The starting design was a 125-residue nanobody directed at an HTH cro/C1-type domain-containing protein, possibly just one domain of it.

Target sequence: MSILKTKIHELRRERNMKQEELAKLVGVRRETIGHLENERYNPSLKLAMDIAKVFGKSVEEVFEFIDDEEE

Starting nanobody: QVQLVESGGGSVQAGGSLRLSCAASGNTSSISEMGWFRQGPGKEREGVASINVGSGSTYYTDSVKGRFTISQDNAKNTIYLQMNSLKPEDTAMYFCAGLANVRTRSGELRLKLYWGRGTQVTVSS

Residues are numbered sequentially along each chain, not by an antibody scheme. Every structure and change in binding described here was computed rather than measured.

The binder's Glu33 (CDR1), Phe37 (framework) and Ser50 (CDR2) gathered around target Leu45, on a helix, while its Tyr59 (CDR2) reached Lys46 and Asp50. CDR3 lay along the target's terminal loops, including Phe65 and Ile66, and framework Trp115 hydrogen-bonded to target Glu60. This design was the first baseline.

## Round 1: positions 35, 99 and 111

The binder's Gly35 went to Arg, Leu99 to Asp and Leu111 to Pro. Gly35 (CDR1) had grazed target Leu45. In CDR3, Leu99 had rested on Phe65, and Leu111 on Leu4 and Asn42, with a backbone hydrogen bond to Ile66.

These substitutions rendered the binder far less sticky in the prediction, and no reliable pose emerged. Two new charges beside hydrophobic residues may have been costly, though neither was tested alone.

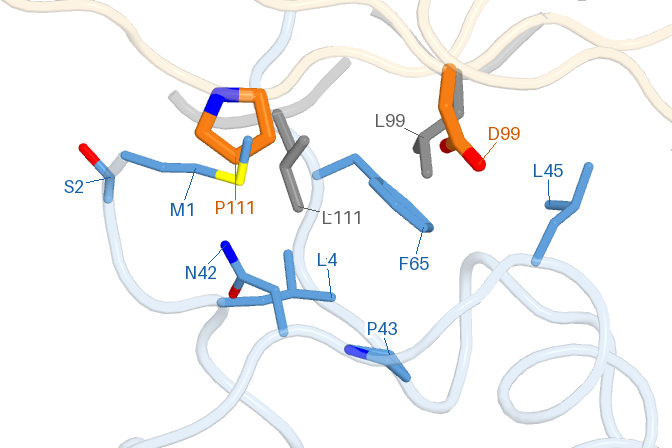
Leu111 to Pro and Leu99 to Asp, overlaid on the earlier pose near target Leu4, Asn42 and Phe65, with old side chains gray, new ones orange and target residues blue. Dashes in these pictures mark polar contacts in a single prediction; the text counts only contacts that most of the models share.

## Round 2: position 113

Leu113, a CDR3 residue lying against target Phe65, was changed to Ile.

The variant was predicted to be much the same binder as the baseline, which was retained. Ile still met Phe65, suggesting that either aliphatic shape suited the ring. New polar contacts elsewhere, with target Ile3 and Glu71, brought no evident benefit.

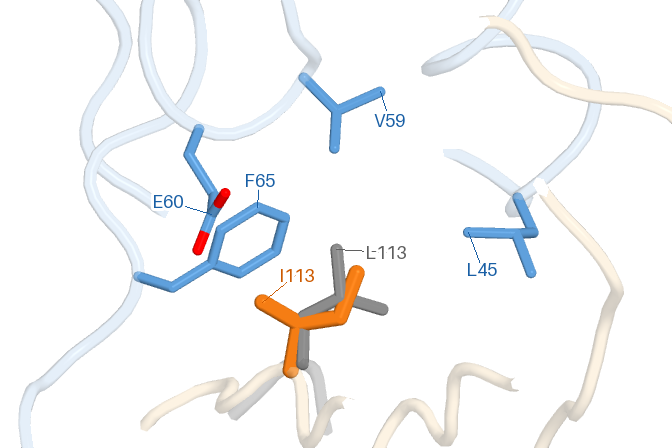
Leu113 to Ile, with target Leu45, Val59 and Phe65.

## Round 3: position 35

Binder Gly35, at the fringe of target Leu45, became Ser.

Carrying Ser35, the binder was expected to bind like the baseline, and the substitution was not kept. Ser also only brushed Leu45, so a small side chain apparently fitted. Contacts elsewhere were traded: some formed with target Glu71, while binder Tyr59 lost its hydrogen bond to Asp50.

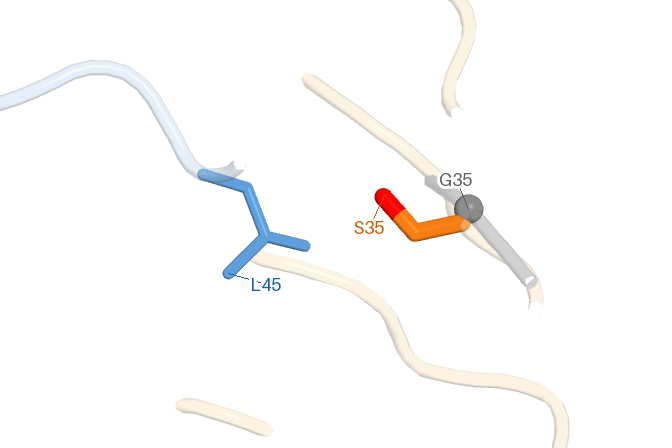
Gly35 to Ser, beside target Leu45.

## Round 4: positions 35, 104 and 110

Gly35 went to Phe and, in CDR3, Thr104 to Val and Arg110 to Tyr. These residues had respectively skimmed target Leu45, skimmed Glu71 and leaned on Ile66.

Predicted affinity fell sharply relative to the baseline, and the binder could not be placed with confidence. Crowding by a ring at position 35 was one possible cause among the three changes.

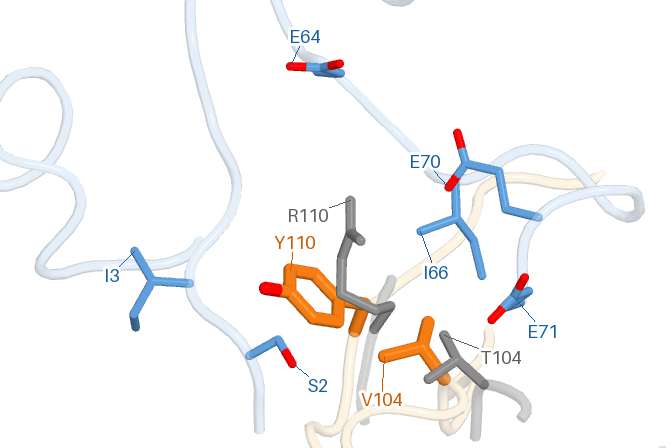
Arg110 to Tyr and Thr104 to Val, overlaid on the earlier pose near target Ile3, Ile66 and Glu71.

## Round 5: positions 109, 111 and 114

CDR3 received Leu109 to Tyr, Leu111 to Asn and Tyr114 to Asn. Leu109's backbone had hydrogen-bonded to target Ser2, Leu111 had engaged Leu4, Asn42 and Ile66, and Tyr114 had no lasting partner.

The set left the modelled binder less sticky than the baseline. Tyr109 still bonded to Ser2, and Asn114 stayed free. Asn111 hydrogen-bonded to Ser2 and Asn42 but lost Leu4 and the Ile66 backbone bond, probably a poor exchange.

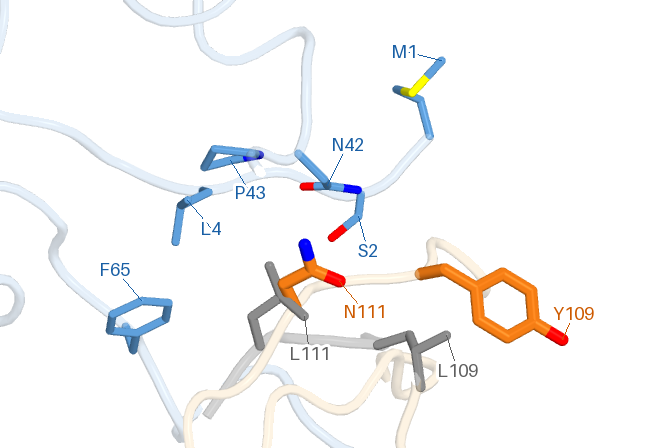
Leu111 to Asn and Leu109 to Tyr, with target Ser2, Leu4 and Asn42.

## Round 6: positions 59 and 102

Binder Tyr59 became Leu and Val102 became Pro. Tyr59 had lain against target Lys46 and hydrogen-bonded to Asp50, while Val102 (CDR3) had touched Ile66.

The result was predicted to be a much weaker binder than the baseline, without a trustworthy pose. Leu had no hydroxyl to offer Asp50, and Pro may have distorted the loop.

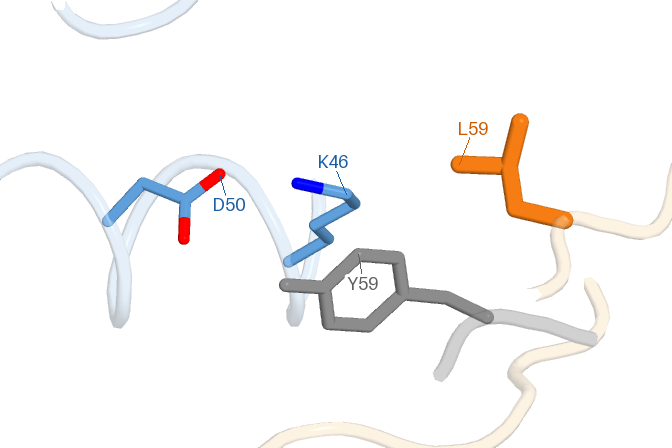
Tyr59 to Leu, with target Lys46 and Asp50.

## Round 7: positions 104, 105 and 111

Thr104 went to Asp, Arg105 to Glu and Leu111 to Ile, all in CDR3. Thr104 had brushed target Glu71, Arg105 had lain against it, and Leu111 had contacted Leu4, Asn42 and Ile66.

This variant was computed to bind worse than the baseline. Neither new acid held a contact, plausibly because the target's acidic tail repelled them. Ile111 touched Leu4, Asn42 and Phe65 but lacked the backbone bond to Ile66.

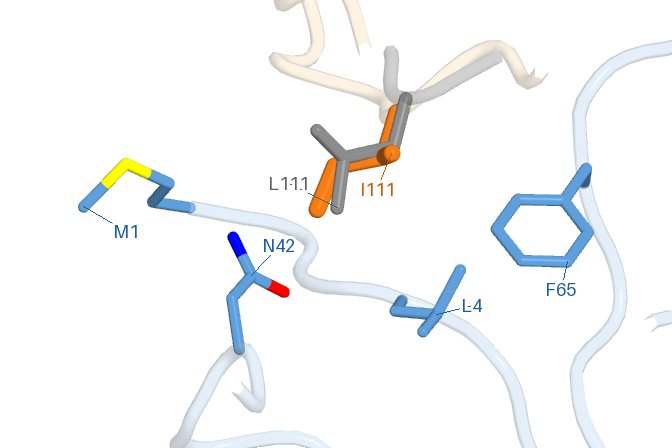
Leu111 to Ile, with target Leu4, Asn42 and Phe65.

## Round 8: positions 59, 111 and 113

The binder's Tyr59 and Leu111 each went to Lys, and Leu113 to Tyr. Tyr59 had met target Lys46 and Asp50, Leu111 had met Leu4, Asn42 and Ile66, and Leu113 had met Phe65.

Against the baseline, modelled affinity dropped steeply and no dependable pose remained. A charge at the largely nonpolar 111 site may have contributed, as may the larger ring at 113.

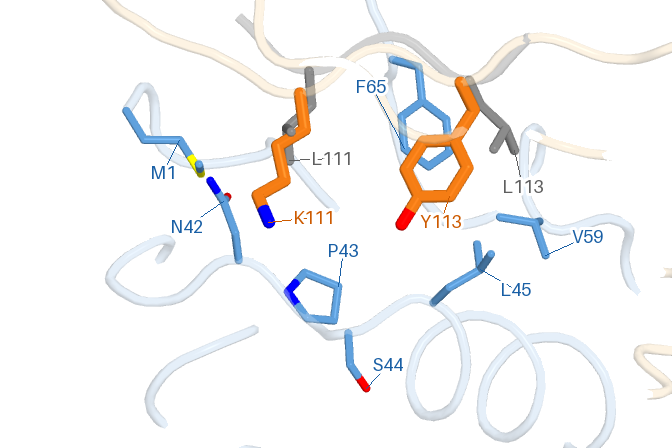
Leu113 to Tyr and Leu111 to Lys, overlaid on the earlier pose near target Asn42, Leu45 and Phe65.

## Round 9: positions 59, 111 and 112

Tyr59 became Asn, Leu111 became Gly and Lys112 became Trp. The first had held target Lys46 and Asp50, the second had touched Leu4 and Asn42, and both CDR3 residues had contacted Ile66.

The prediction made the binder far less sticky than the baseline, with its placement uncertain. Gly removed a packing side chain and Trp removed a positive charge near the acidic tail, but their effects could not be separated from that of Asn59.

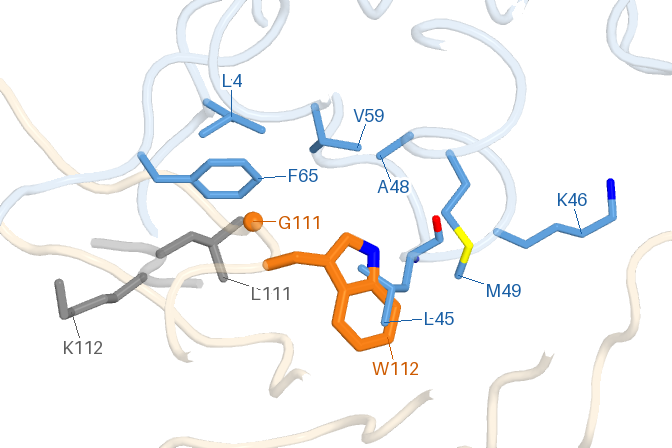
Lys112 to Trp and Leu111 to Gly, overlaid on the earlier pose near target Leu4, Leu45 and Phe65.

## Round 10: position 112

Binder Lys112, which rested on target Ile66, was changed to Arg.

The variant was predicted to be a stronger binder and became the baseline. Arg112 kept Ile66, added contact with Asp67, and formed salt bridges with Asp68 and Glu71. Since the charge was unchanged, the gain likely came from the guanidinium group's greater reach and ability to engage several carboxylates.

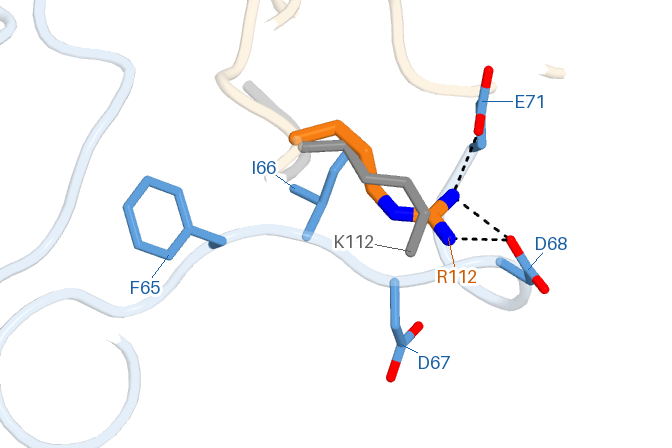
Lys112 to Arg, with target Ile66, Asp67, Asp68 and Glu71.

## Round 11: positions 33, 110 and 113

Glu33 went to Gln, Arg110 to Phe and Leu113 to Asn. Glu33 had touched target Ser44 and Leu45, hydrogen-bonding to the latter's backbone. Arg110 had lain on Ile3 and Ile66 and bonded to the backbones of Ile3 and Glu64, while Leu113 covered Phe65.

The binder was expected to bind far worse than the baseline, and no credible pose was found. Phe could not supply Arg's hydrogen bonds, and Asn probably made a poor partner for Phe65.

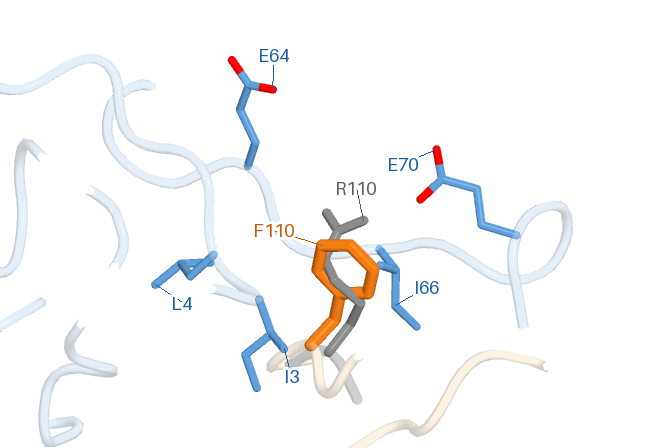
Arg110 to Phe, overlaid on the earlier pose near target Ile3, Glu64 and Ile66.

## Round 12: positions 99 and 111

Binder Leu99 became Glu and Leu111 became Phe. Both had contacted target Phe65, and Leu111 also met Leu4, Asn42 and the Ile66 backbone.

Computed affinity decreased greatly from the baseline, leaving the pose unresolved. An acid against Phe65, excess bulk at 111, or both could have been responsible.

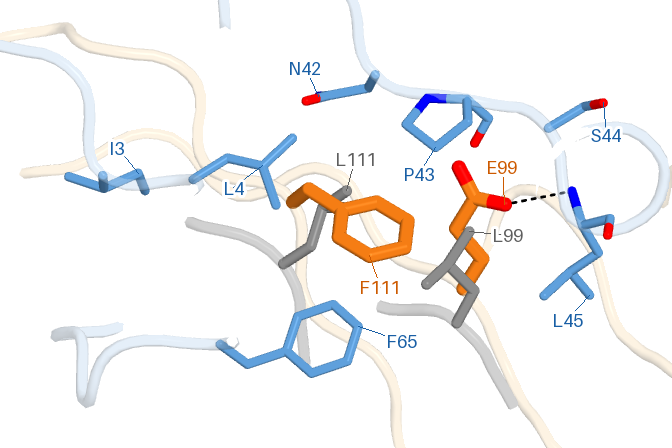
Leu111 to Phe and Leu99 to Glu, with target Leu4, Asn42 and Phe65.

## Round 13: positions 32, 33 and 109

Ser32 went to Lys and Glu33 to Asp in CDR1, and Leu109 to Ser in CDR3. Ser32 had no regular partner, Glu33 had engaged target Ser44 and Leu45, and Leu109 had touched Ile3.

Together they rendered the modelled binder stickier, and all were carried into a new baseline. Lys32 hydrogen-bonded to the backbone of target Pro43, Asp33 kept the bond to Leu45's backbone, and Ser109's backbone bonded to Ser2. A better polar fit at the start of the Leu45 helix may have helped, though no substitution could be credited individually.

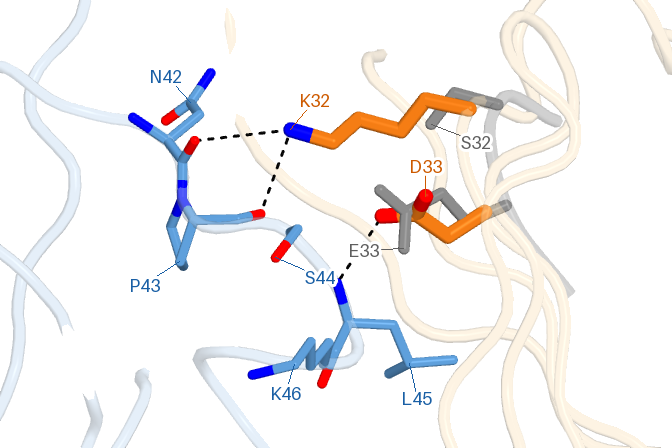
Glu33 to Asp and Ser32 to Lys, with target Pro43, Ser44 and Leu45.

## Round 14: positions 32, 105 and 111

Lys32 became Ile, Arg105 became Ser and Leu111 became Pro. Lys32 had bonded to target Pro43, and Arg105 had formed a salt bridge with Glu71. Leu111 had touched Leu4, Asn42, Pro43 and Phe65 and bonded to Ile66.

This was predicted to be a weaker binder than the baseline. Ile32 and Ser105 made no persistent contacts, whereas Pro111 kept all but Pro43, even the Ile66 backbone bond. The two lost polar interactions thus offered a plausible explanation.

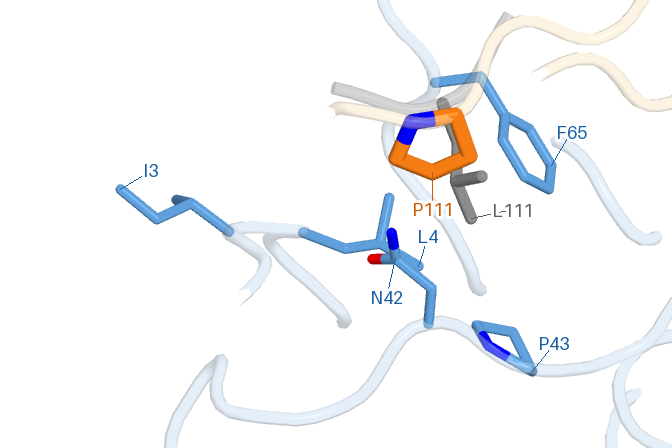
Leu111 to Pro, with target Leu4, Asn42, Pro43 and Phe65.

## Round 15: position 111

Binder Leu111 was changed to Tyr. It had nestled among target Leu4, Asn42, Pro43 and Phe65, its backbone bonded to Ile66.

Carrying Tyr111, the binder was modelled to bind far worse than the baseline. Tyr touched only Asn42, and binder Leu99 and Val102 lost target Leu45 and Ile66. Salt bridges appeared from binder Arg45 to Glu60 and Asp62 to Lys53, suggesting that an oversized ring had shifted the whole binder.

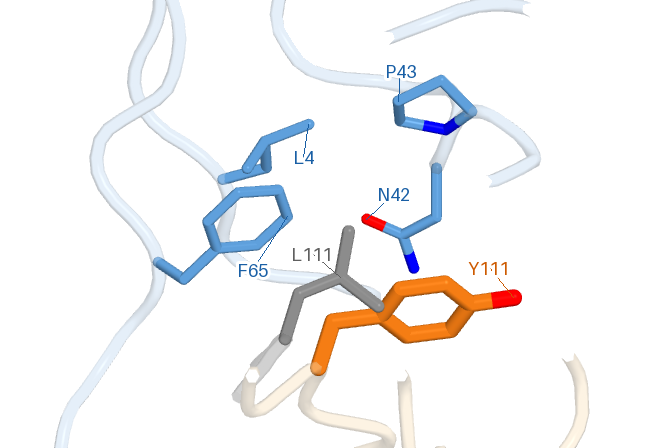
Leu111 to Tyr, with target Leu4, Asn42, Pro43 and Phe65.

## Round 16: positions 33 and 114

Asp33 went to Phe and Tyr114 to Asn. Asp33 had touched target Leu45 and hydrogen-bonded to its backbone, while Tyr114 had no stable contact.

Predicted affinity declined heavily against the baseline. Phe33 lay on Ser44 and Leu45 without the hydrogen bond, and Asn114 remained unengaged. Losing an acceptor at the helix start seemed the likelier cause, although an indirect effect of Asn114 was possible.

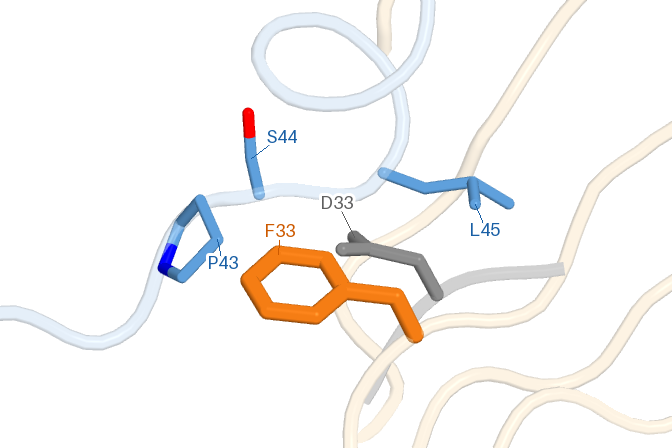
Asp33 to Phe, with target Pro43, Ser44 and Leu45.

## Round 17: position 35

Binder Gly35, only just in reach of target Leu45, became Tyr.

This substitution made the binder far less sticky than the baseline in the prediction, and no convincing pose emerged. With Ser tolerated and the Arg and Phe variants also faring badly, the position probably had room only for a small residue.

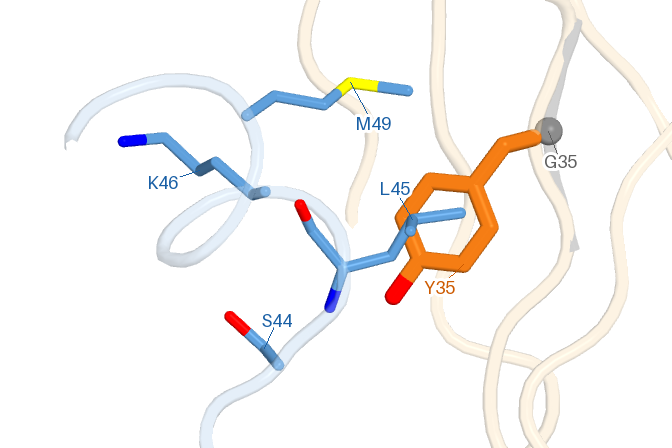
Gly35 to Tyr, overlaid on the earlier pose near target Ser44, Leu45 and Met49.

## Round 18: positions 101 and 108

In CDR3, Asn101 went to Leu and Glu108 to Ser. Asn101 had hydrogen-bonded to target Asn42, and Glu108 had grazed Ser2.

The variant was predicted to be a stronger binder than the baseline, and both substitutions were kept. Leu101 only brushed Asn42, Ser108 had no fixed partner, and binder Tyr114 gained a hydrogen bond to Glu71. The contacts did not clearly explain the gain, though shedding a negative charge may have suited this acidic target.

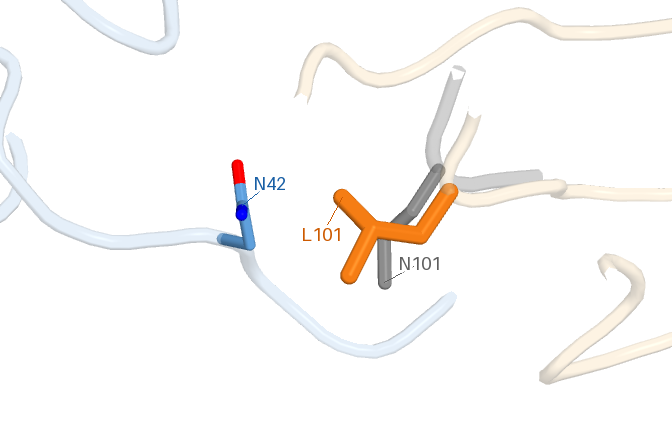
Asn101 to Leu, beside target Asn42.

## The resulting design

The round 18 design was the best overall, with a confidently modelled interface and far better predicted binding than the start. It carried Ser32 to Lys, Glu33 to Asp, Asn101 to Leu, Glu108 to Ser, Leu109 to Ser and Lys112 to Arg.

Final nanobody: QVQLVESGGGSVQAGGSLRLSCAASGNTSSIKDMGWFRQGPGKEREGVASINVGSGSTYYTDSVKGRFTISQDNAKNTIYLQMNSLKPEDTAMYFCAGLALVRTRSGSSRLRLYWGRGTQVTVSS

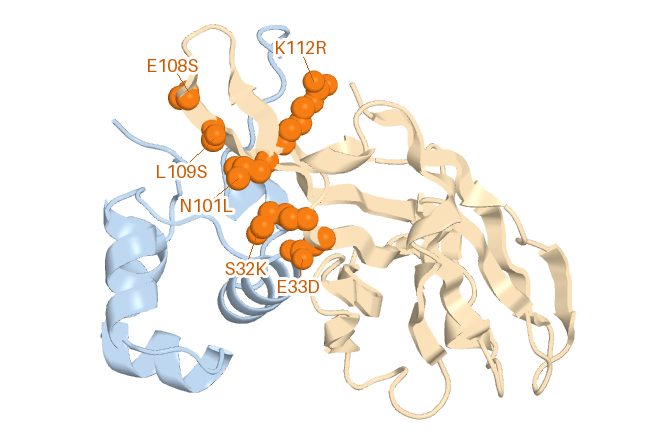
The whole final complex, with the target pale blue, the binder pale orange and side chains that differ from the start as orange spheres.

## What the predictions favored

The predictions favored hydrophobic cover for target Leu45, Met49 and Phe65, supplied by binder Phe37, Leu99, Leu111 and Leu113, with Ile equally acceptable at 113. Leu111, with its backbone bond to Ile66, was never bettered. Position 35 suited Gly or Ser.

Around that core, the best design placed Lys32 at the backbone of target Pro43, Asp33 at the backbone of Leu45, Tyr59 at Asp50 and Trp115 at Glu60, with Val102 and Arg110 against Ile66. The acidic tail favored Arg at binder position 112, the only gain traced to a single substitution.

The clearest things to avoid were bulky rings at binder positions 35 and 111, where Tyr alone sharply lowered predicted binding. On weaker evidence from combined substitutions, the predictions also disfavored acids at 99, 104 and 105, removal of the carboxylate at 33, and replacement of Tyr59 or Arg110.